The surface that the binder covered was a largely hydrophobic stretch of the thiol reductase thioredoxin from Salinibacterium hongtaonis, where a strand lay between helices and charged side chains lined the rim. An 87-residue minibinder met it mainly through its third and fourth helices.

Target sequence: MPSVPLTASSFADVIEQNDIVALDFWNNSCAPCRVFAPIFEAASDREPNVFFGTINTEAEQELAGAFGIRSVPTVAIYREGIMVYSRPGVPSRTELRRLIATIRDLDMQSIREKLAAR

Starting binder: MLEEEIKKVLKEFKKYLKKNKKKFSKEGKKLAKEFNELDVDNLTFEIFKKYIYIIFLIMKEIKSPEYQKLAKKLFKLQVKLIQEIIQ

Structure prediction before any mutation:
């Protein structure tokens, strides 16, 4: 499935409705973003239970600002409605696959317990 | 402690929403009220998810560097918390 462009209007519902959401922050002046785009799209074809969204940082300045995006591309991942990963760079196909697998295997019960601690 | 820093940022969000209430639509005011009524002192995962969801819904109405700065701080704390658990 091709990745989906996201906006401030669609973002909240996307993270609410999907267990895992992978995000590619990009812009038109970013040559490394062009290297990452096919890697991200290939992952979207391999991971049918992960929502792949793209965010144009020039078009979605409020979203990019909220995420503190200082360099592109940046990969961010949500799991169960919270952000669990955010790093700039161009992961390889193998690195992105391993990252998604790690996120899928996160011990969300431990995260729940940590947040409930005083 | 990261949990306490998260609560502190959520309290800063509540202050921001109260201070800027007049700038919101009727729907935005309703969302801000809901945000302010959520329990910040006895945080659960489900309450935290509601905070995050409302933050992004209100973002539709806001072009504010202050709001963006608070969101950025919260998201960085979330990632740090996950990194501690993975260890």
């Amino acid at each position: 499935m091709p990745s989906v462009p996201l906006t401030a209007s669609s973002f909240a519902d996307v993270i609410e409705q999907n267990d895992i959401v992978a995000l590619d922050f990009w812009n038109n002046s970013c040559a490394p973003c062009r290297v990452f785009a096919p890697i991200f799209e290939a992952a979207s074809d391999r991971e049918p239970n992960v929502f792949f969204g793209t965010i144009n940082t020039e078009a979605e300045q409020e979203l990019a600002g909220a995420f503190g995006i200082r360099s592109v591309p940046t990969v961010a991942i949500y799991r169960e409605g919270i952000m669990v990963y955010s790093r700039p760079g161009v992961p390889s196909r193998t690195e992105l696959r391993r990252l998604i697998a790690t996120i899928r295997d996160l011990d969300m019960q431990s995260i729940r317990e940590k947040l409930a601690a005083r | 402690m990261l949990e306490e820093e998260i609560k502190k940022v959520l309290k800063e969000f509540k202050k921001y929403l109260k201070k800027n209430k007049k700038k919101f639509s009727k729907e935005g005011k309703k969302l801000a009220k809901e945000f302010n009524e959520l329990d910040v002192d006895n945080l659960t995962f489900e309450i935290f998810k509601k905070y995050i969801y409302i933050i992004f819904l209100i973002m539709k109405e806001i072009k504010s560097p202050e709001y963006q700065k608070l969101a950025k701080k919260l998201f960085k704390l979330q990632v740090k918390l996950i990194q501690e658990i993975i260890q």

All structures and outcomes here were a model's predictions, plausible but never measured. Each candidate was built on the best design so far, which we called the reference.

## Candidate 1: F56Y and A71D

The binder's Phe56 nestled among target residues including Phe11, Leu63 and Phe67, while its Ala71 touched the target's Ala66. Together, F56Y and A71D greatly weakened predicted binding. No reliable complex emerged, perhaps because a hydroxyl and a carboxylate were costly to bury against nonpolar surface.

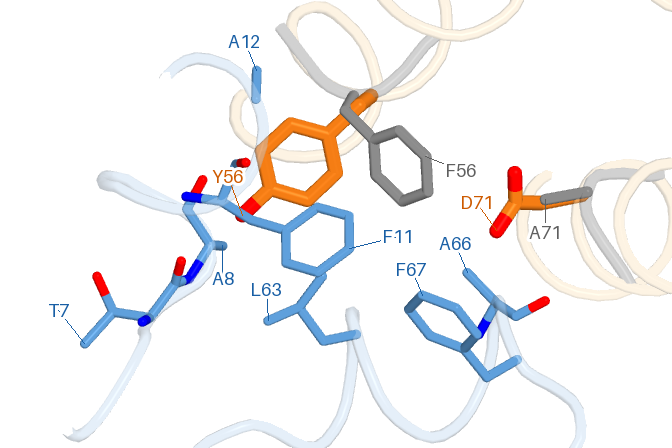
F56Y and A71D overlaid on the reference pose, with old side chains gray, new ones orange, and target residues including Phe11 and Ala66 blue. Only one of the repeated predictions is pictured each time, with dashes for its possible hydrogen bonds; some don't hold up in repeat predictions, and the text doesn't count them.

## Candidate 2: F45K and Q68W

On the binder's third helix, Phe45 lay against the target's Glu80, Ile82, Met108, Arg112 and Leu115; on its fourth, Gln68 met target Gly65 and Ala66. Relative to the reference, F45K with Q68W was predicted to bind far worse. The model could not place it confidently. Lysine plausibly suited that greasy site poorly, though the bulky tryptophan may have contributed.

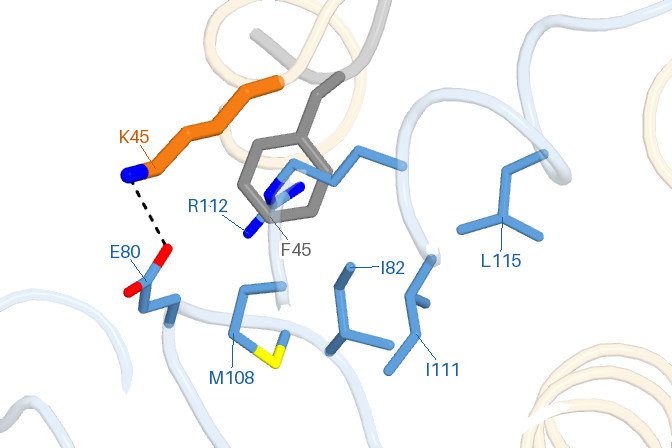
F45K beside target Ile82, Met108 and Arg112.

## Candidate 3: F45Y and I86L

Here Phe45 acquired a hydroxyl, and binder Ile86, which touched target Leu106, became leucine. These swaps decreased the computed affinity. Tyr45 hydrogen-bonded to the target's Glu80 backbone but left Met108, while Leu86 added target Ile111. Apparently the new contacts did not repay the disturbed packing.

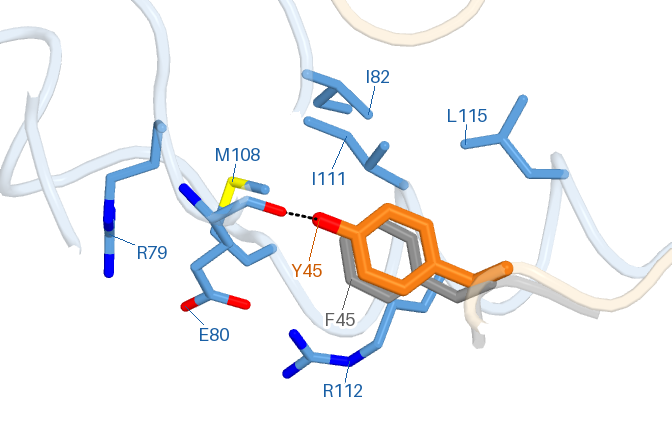
F45Y near target Glu80, Ile82 and Met108.

## Candidate 4: L81Y and E84R

The binder's Leu81 rested on target Lys114 and Leu115, and its Glu84 formed a salt bridge with that lysine. With L81Y and E84R, the modelled grip loosened. Tyr81 hydrogen-bonded to the Lys114 backbone, but Arg84 found no lasting partner, and binder Glu3 also lost its bridge to Lys114. The broken charge pairing probably mattered.

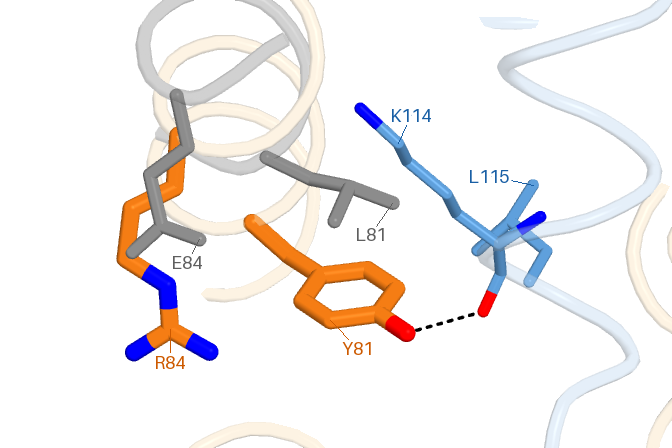
L81Y and E84R beside target Lys114 and Leu115.

## Candidate 5: E3D and K49M

Glu3, on the binder's first helix, paired with target Lys114, while binder Lys49 leaned on target Glu80. In this binder, E3D and K49M sharply reduced predicted binding. Without a trustworthy pose, we could only suspect the acid's shorter reach or the loss of positive charge near Glu80.

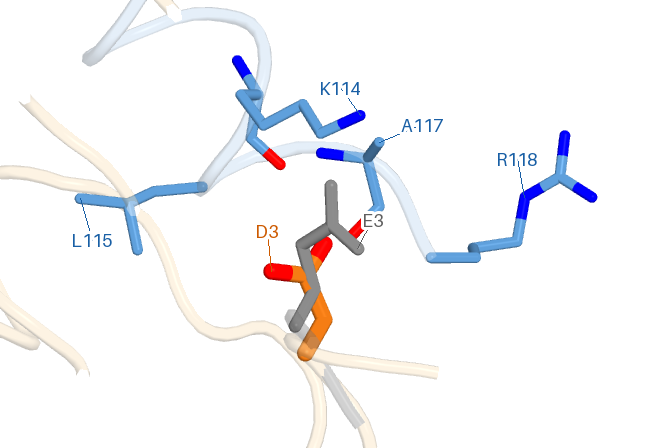
E3D overlaid on the reference pose, near target Lys114 and Arg118.

## Candidate 6: F45E and K72Y

Alongside Phe45, this candidate changed binder Lys72, which touched target Gly68 and shared a backbone hydrogen bond with Ala66. F45E and K72Y greatly weakened modelled binding. The arrangement was uncertain, but an acid among the target's Ile82, Met108 and Leu115 seemed a likely liability, even with Arg112 nearby.

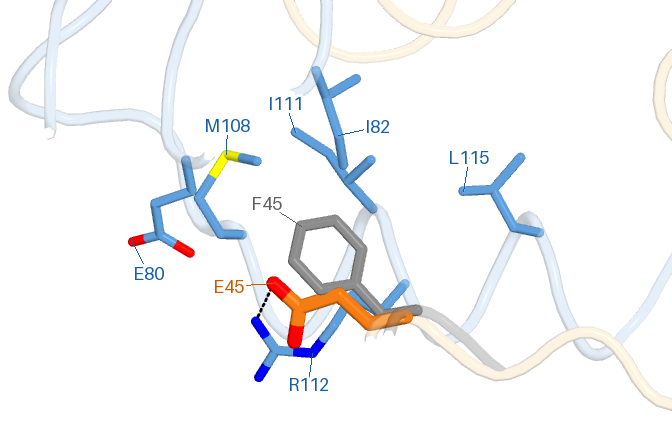
F45E among target Ile82, Arg112 and Leu115.

## Candidate 7: F45N and F48N

The binder's Phe45 and Phe48, a helical turn apart, both covered target Ile82 and Leu115. Compared with the reference, F45N with F48N was expected to bind far worse. No dependable pose appeared; small polar amides presumably could not replace those broad nonpolar faces.

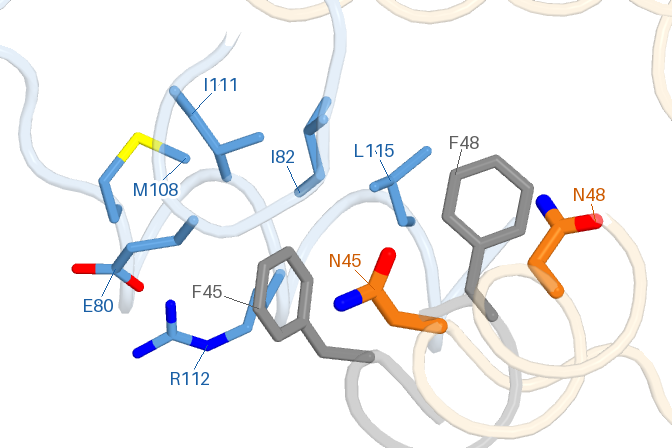
F45N and F48N near target Ile82 and Leu115.

## Candidate 8: K49R and A71M

The binder's Lys49 sat against target Glu80, and its Ala71 against target Ala66. The K49R and A71M swaps increased predicted affinity, and both entered the reference. Arg49 kept the positive charge and hydrogen-bonded to the Glu80 backbone, while Met71 offered Ala66 a larger nonpolar neighbour. Elsewhere, binder Glu46 gained a salt bridge to target Arg112. Either swap could have supplied the benefit.

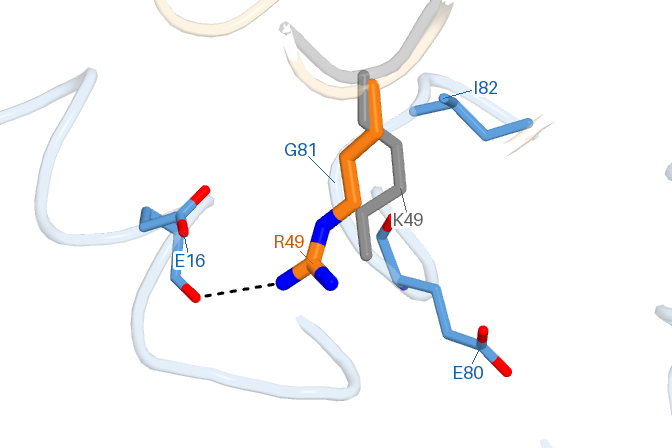
K49R near target Glu16, Glu80 and Ile82.

## Candidate 9: F45D and M59S

In the new reference, Phe45 still lay by target Ile82 and Met108, and binder Met59 touched target Ala8 and Leu63. The binder was altered by F45D and M59S. Its computed grip loosened drastically. No convincing complex remained, plausibly because both swaps traded hydrophobic bulk for short, water-loving groups.

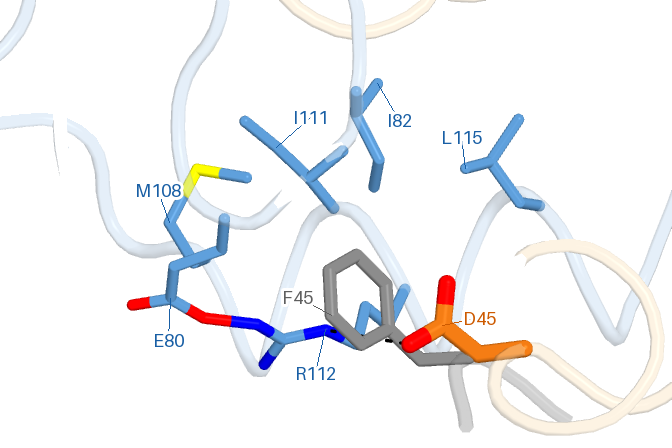
F45D among target Ile82, Met108 and Ile111.

## Candidate 10: D41R and F56S

The binder's loop residue Asp41 had no stable target partner, whereas Phe56 filled its hydrophobic hollow. D41R and F56S reduced predicted binding. Arg41 stayed unengaged, and Ser56 kept target Phe11 and Ala12 but lost Ile15, Leu63, Phe67 and Tyr78. The vacated hollow seemed the likelier cause.

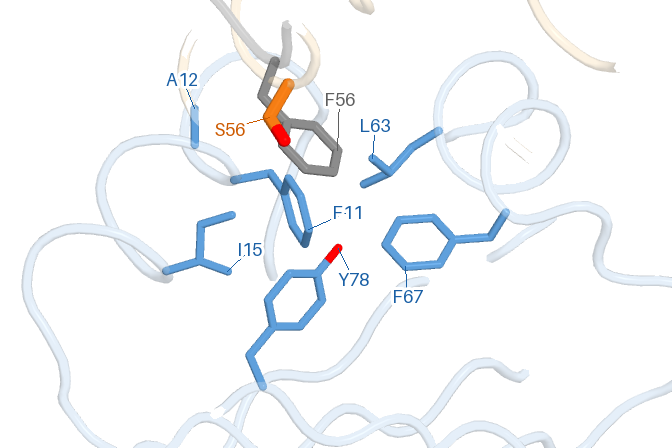
F56S among target Phe11, Ile15, Leu63 and Phe67.

## Candidate 11: E46V and K63Y

Binder Glu46 paired with target Arg112, and Lys63, in a binder loop, touched target Glu62. E46V and K63Y weakened binding in the model. Tyr63 kept Glu62 and reached target Gly65, but Val46 made no steady contact, suggesting that extra packing could not offset the missing salt bridge.

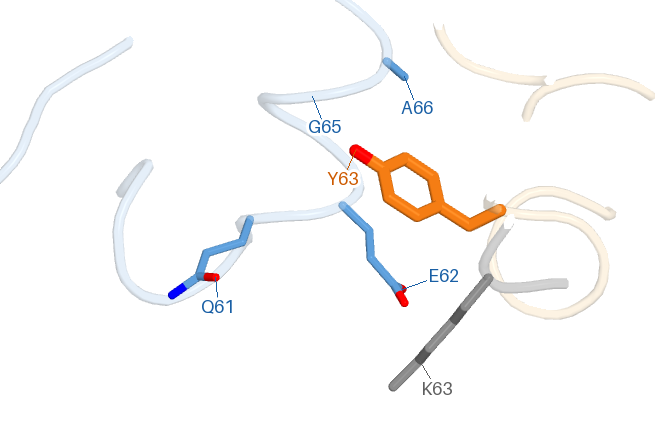
K63Y beside target Glu62 and Gly65.

## Candidate 12: M1N and Y53K

The binder's Met1 made no lasting contact; its Tyr53 lay over target Ala12 and Glu16 and hydrogen-bonded to Asp13. Against the reference, M1N with Y53K was predicted to bind worse. Asn1 remained unengaged. Lys53 formed a salt bridge with Glu16 but abandoned Ala12 and Asp13, so tyrosine's ring and hydroxyl probably served this mixed surface better.

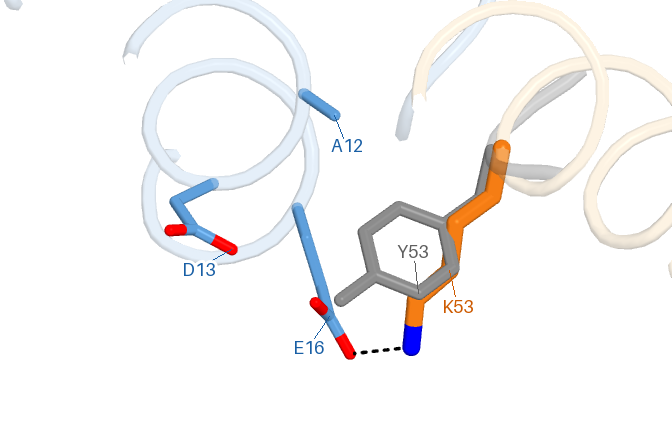
Y53K beside target Ala12, Asp13 and Glu16.

## Candidate 13: K14R and Y67R

Neither Lys14, on the binder's first helix, nor Tyr67, on its fourth, consistently touched the target. The K14R and Y67R swaps increased computed affinity, and both were carried forward. Arg14 still had no target partner, but Arg67 formed a salt bridge with target Glu62, the likeliest source of the gain. Binder Glu3 also paired with target Arg118.

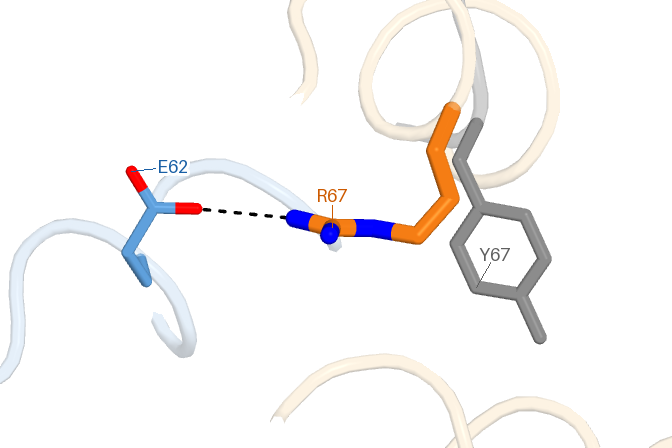
Y67R beside target Glu62.

## Candidate 14: K60E and Q78L

Binder Lys60 touched target Ala8 and Ser9, while binder Gln78 met target Ile82 and Met83, hydrogen-bonding to the latter's backbone. After K60E and Q78L, the predicted grip was far looser. No reliable structure showed whether the charge reversal or the removal of the amide was responsible.

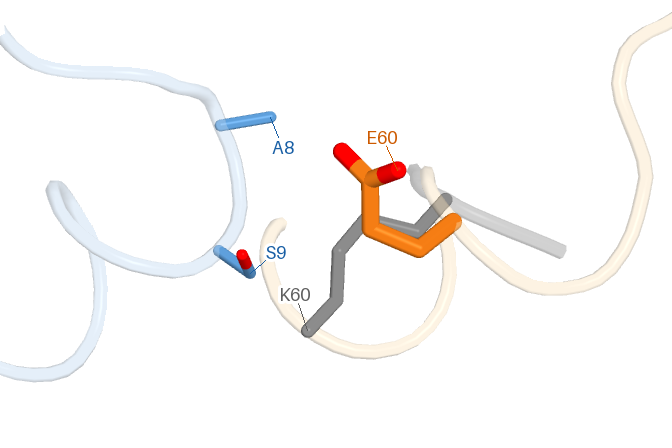
K60E near target Ala8 and Ser9.

## Candidate 15: F48L and V79F

By now binder Phe48 only grazed target Ile82, and binder Val79 touched just Met83 on the target strand. F48L and V79F boosted modelled binding, and both joined the reference. Leu48 settled against Ile82, while Phe79 spread across the target's Met83, Val84, Tyr85 and Ser86. Broader coverage of the strand probably helped, though leucine's fit may have too.

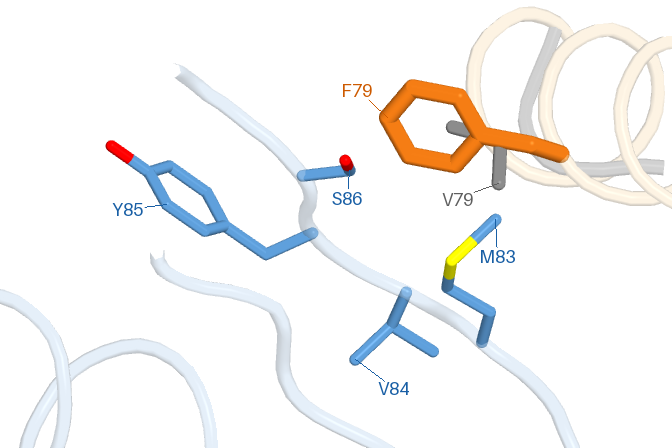
V79F along target Met83, Val84, Tyr85 and Ser86.

## Candidate 16: F45H and Q78L

Binder Phe45 still contacted target Ile82, Met108 and Ile111, and Gln78 still held the target's Met83 backbone. F45H with Q78L had essentially no effect on predicted binding, so the reference stood. His45 kept Ile82 and Arg112 and hydrogen-bonded to the target's Glu80 backbone, perhaps compensating for lost packing. Leu78 made no steady contact, and its acceptance here cast suspicion on K60E in candidate 14.

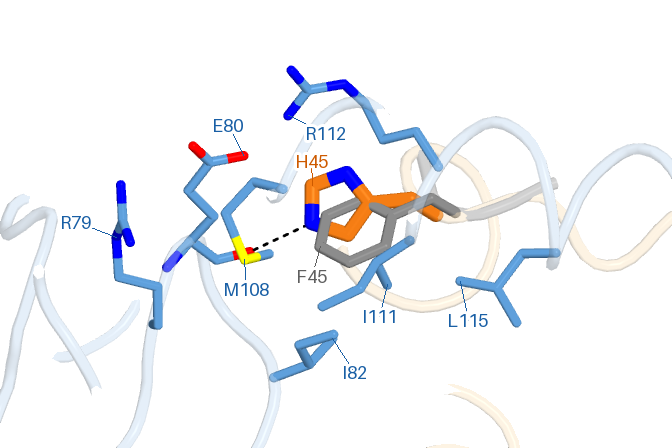
F45H near target Glu80, Ile82 and Arg112.

## What the target wanted

The best design was candidate 15, carrying K14R, F48L, K49R, Y67R, A71M and V79F. It was predicted to bind far better than the start, with a confidently modelled interface.

Final binder: MLEEEIKKVLKEFRKYLKKNKKKFSKEGKKLAKEFNELDVDNLTFEILRKYIYIIFLIMKEIKSPERQKLMKKLFKLQFKLIQEIIQ

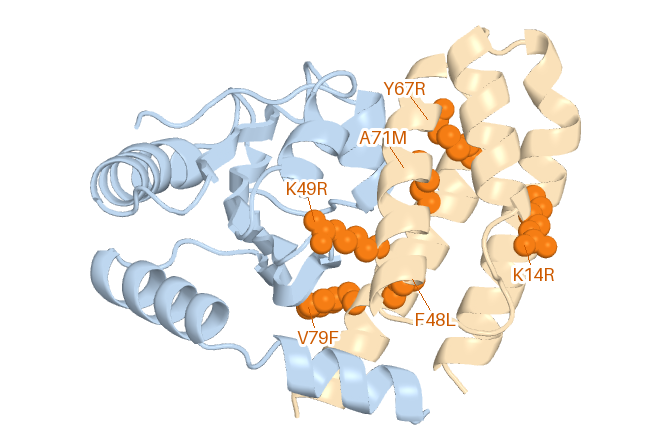
The final complex, with the target pale blue, the binder pale orange and side chains changed from the start as orange spheres.

Because swaps came in pairs, lessons about single positions remained inferences. The predictions favored a nonpolar centre on the binder: Phe56 in the hollow by target Phe11, Phe79 along the strand, Leu48 on target Ile82 and Met71 on target Ala66. Binder position 45 preferred a compact ring, phenylalanine or possibly histidine, over tyrosine.

Around the rim, they favored the binder's Tyr53 and complementary charges: its Arg49 and Arg67 facing target glutamates, and its Glu3, Glu46 and Glu84 facing the target's basic final helix. The changes to avoid, in these models, were charged or small polar side chains at 45, serine or tyrosine at 56, acids at 60 or 71, and swaps that removed the glutamates at 46 or 84.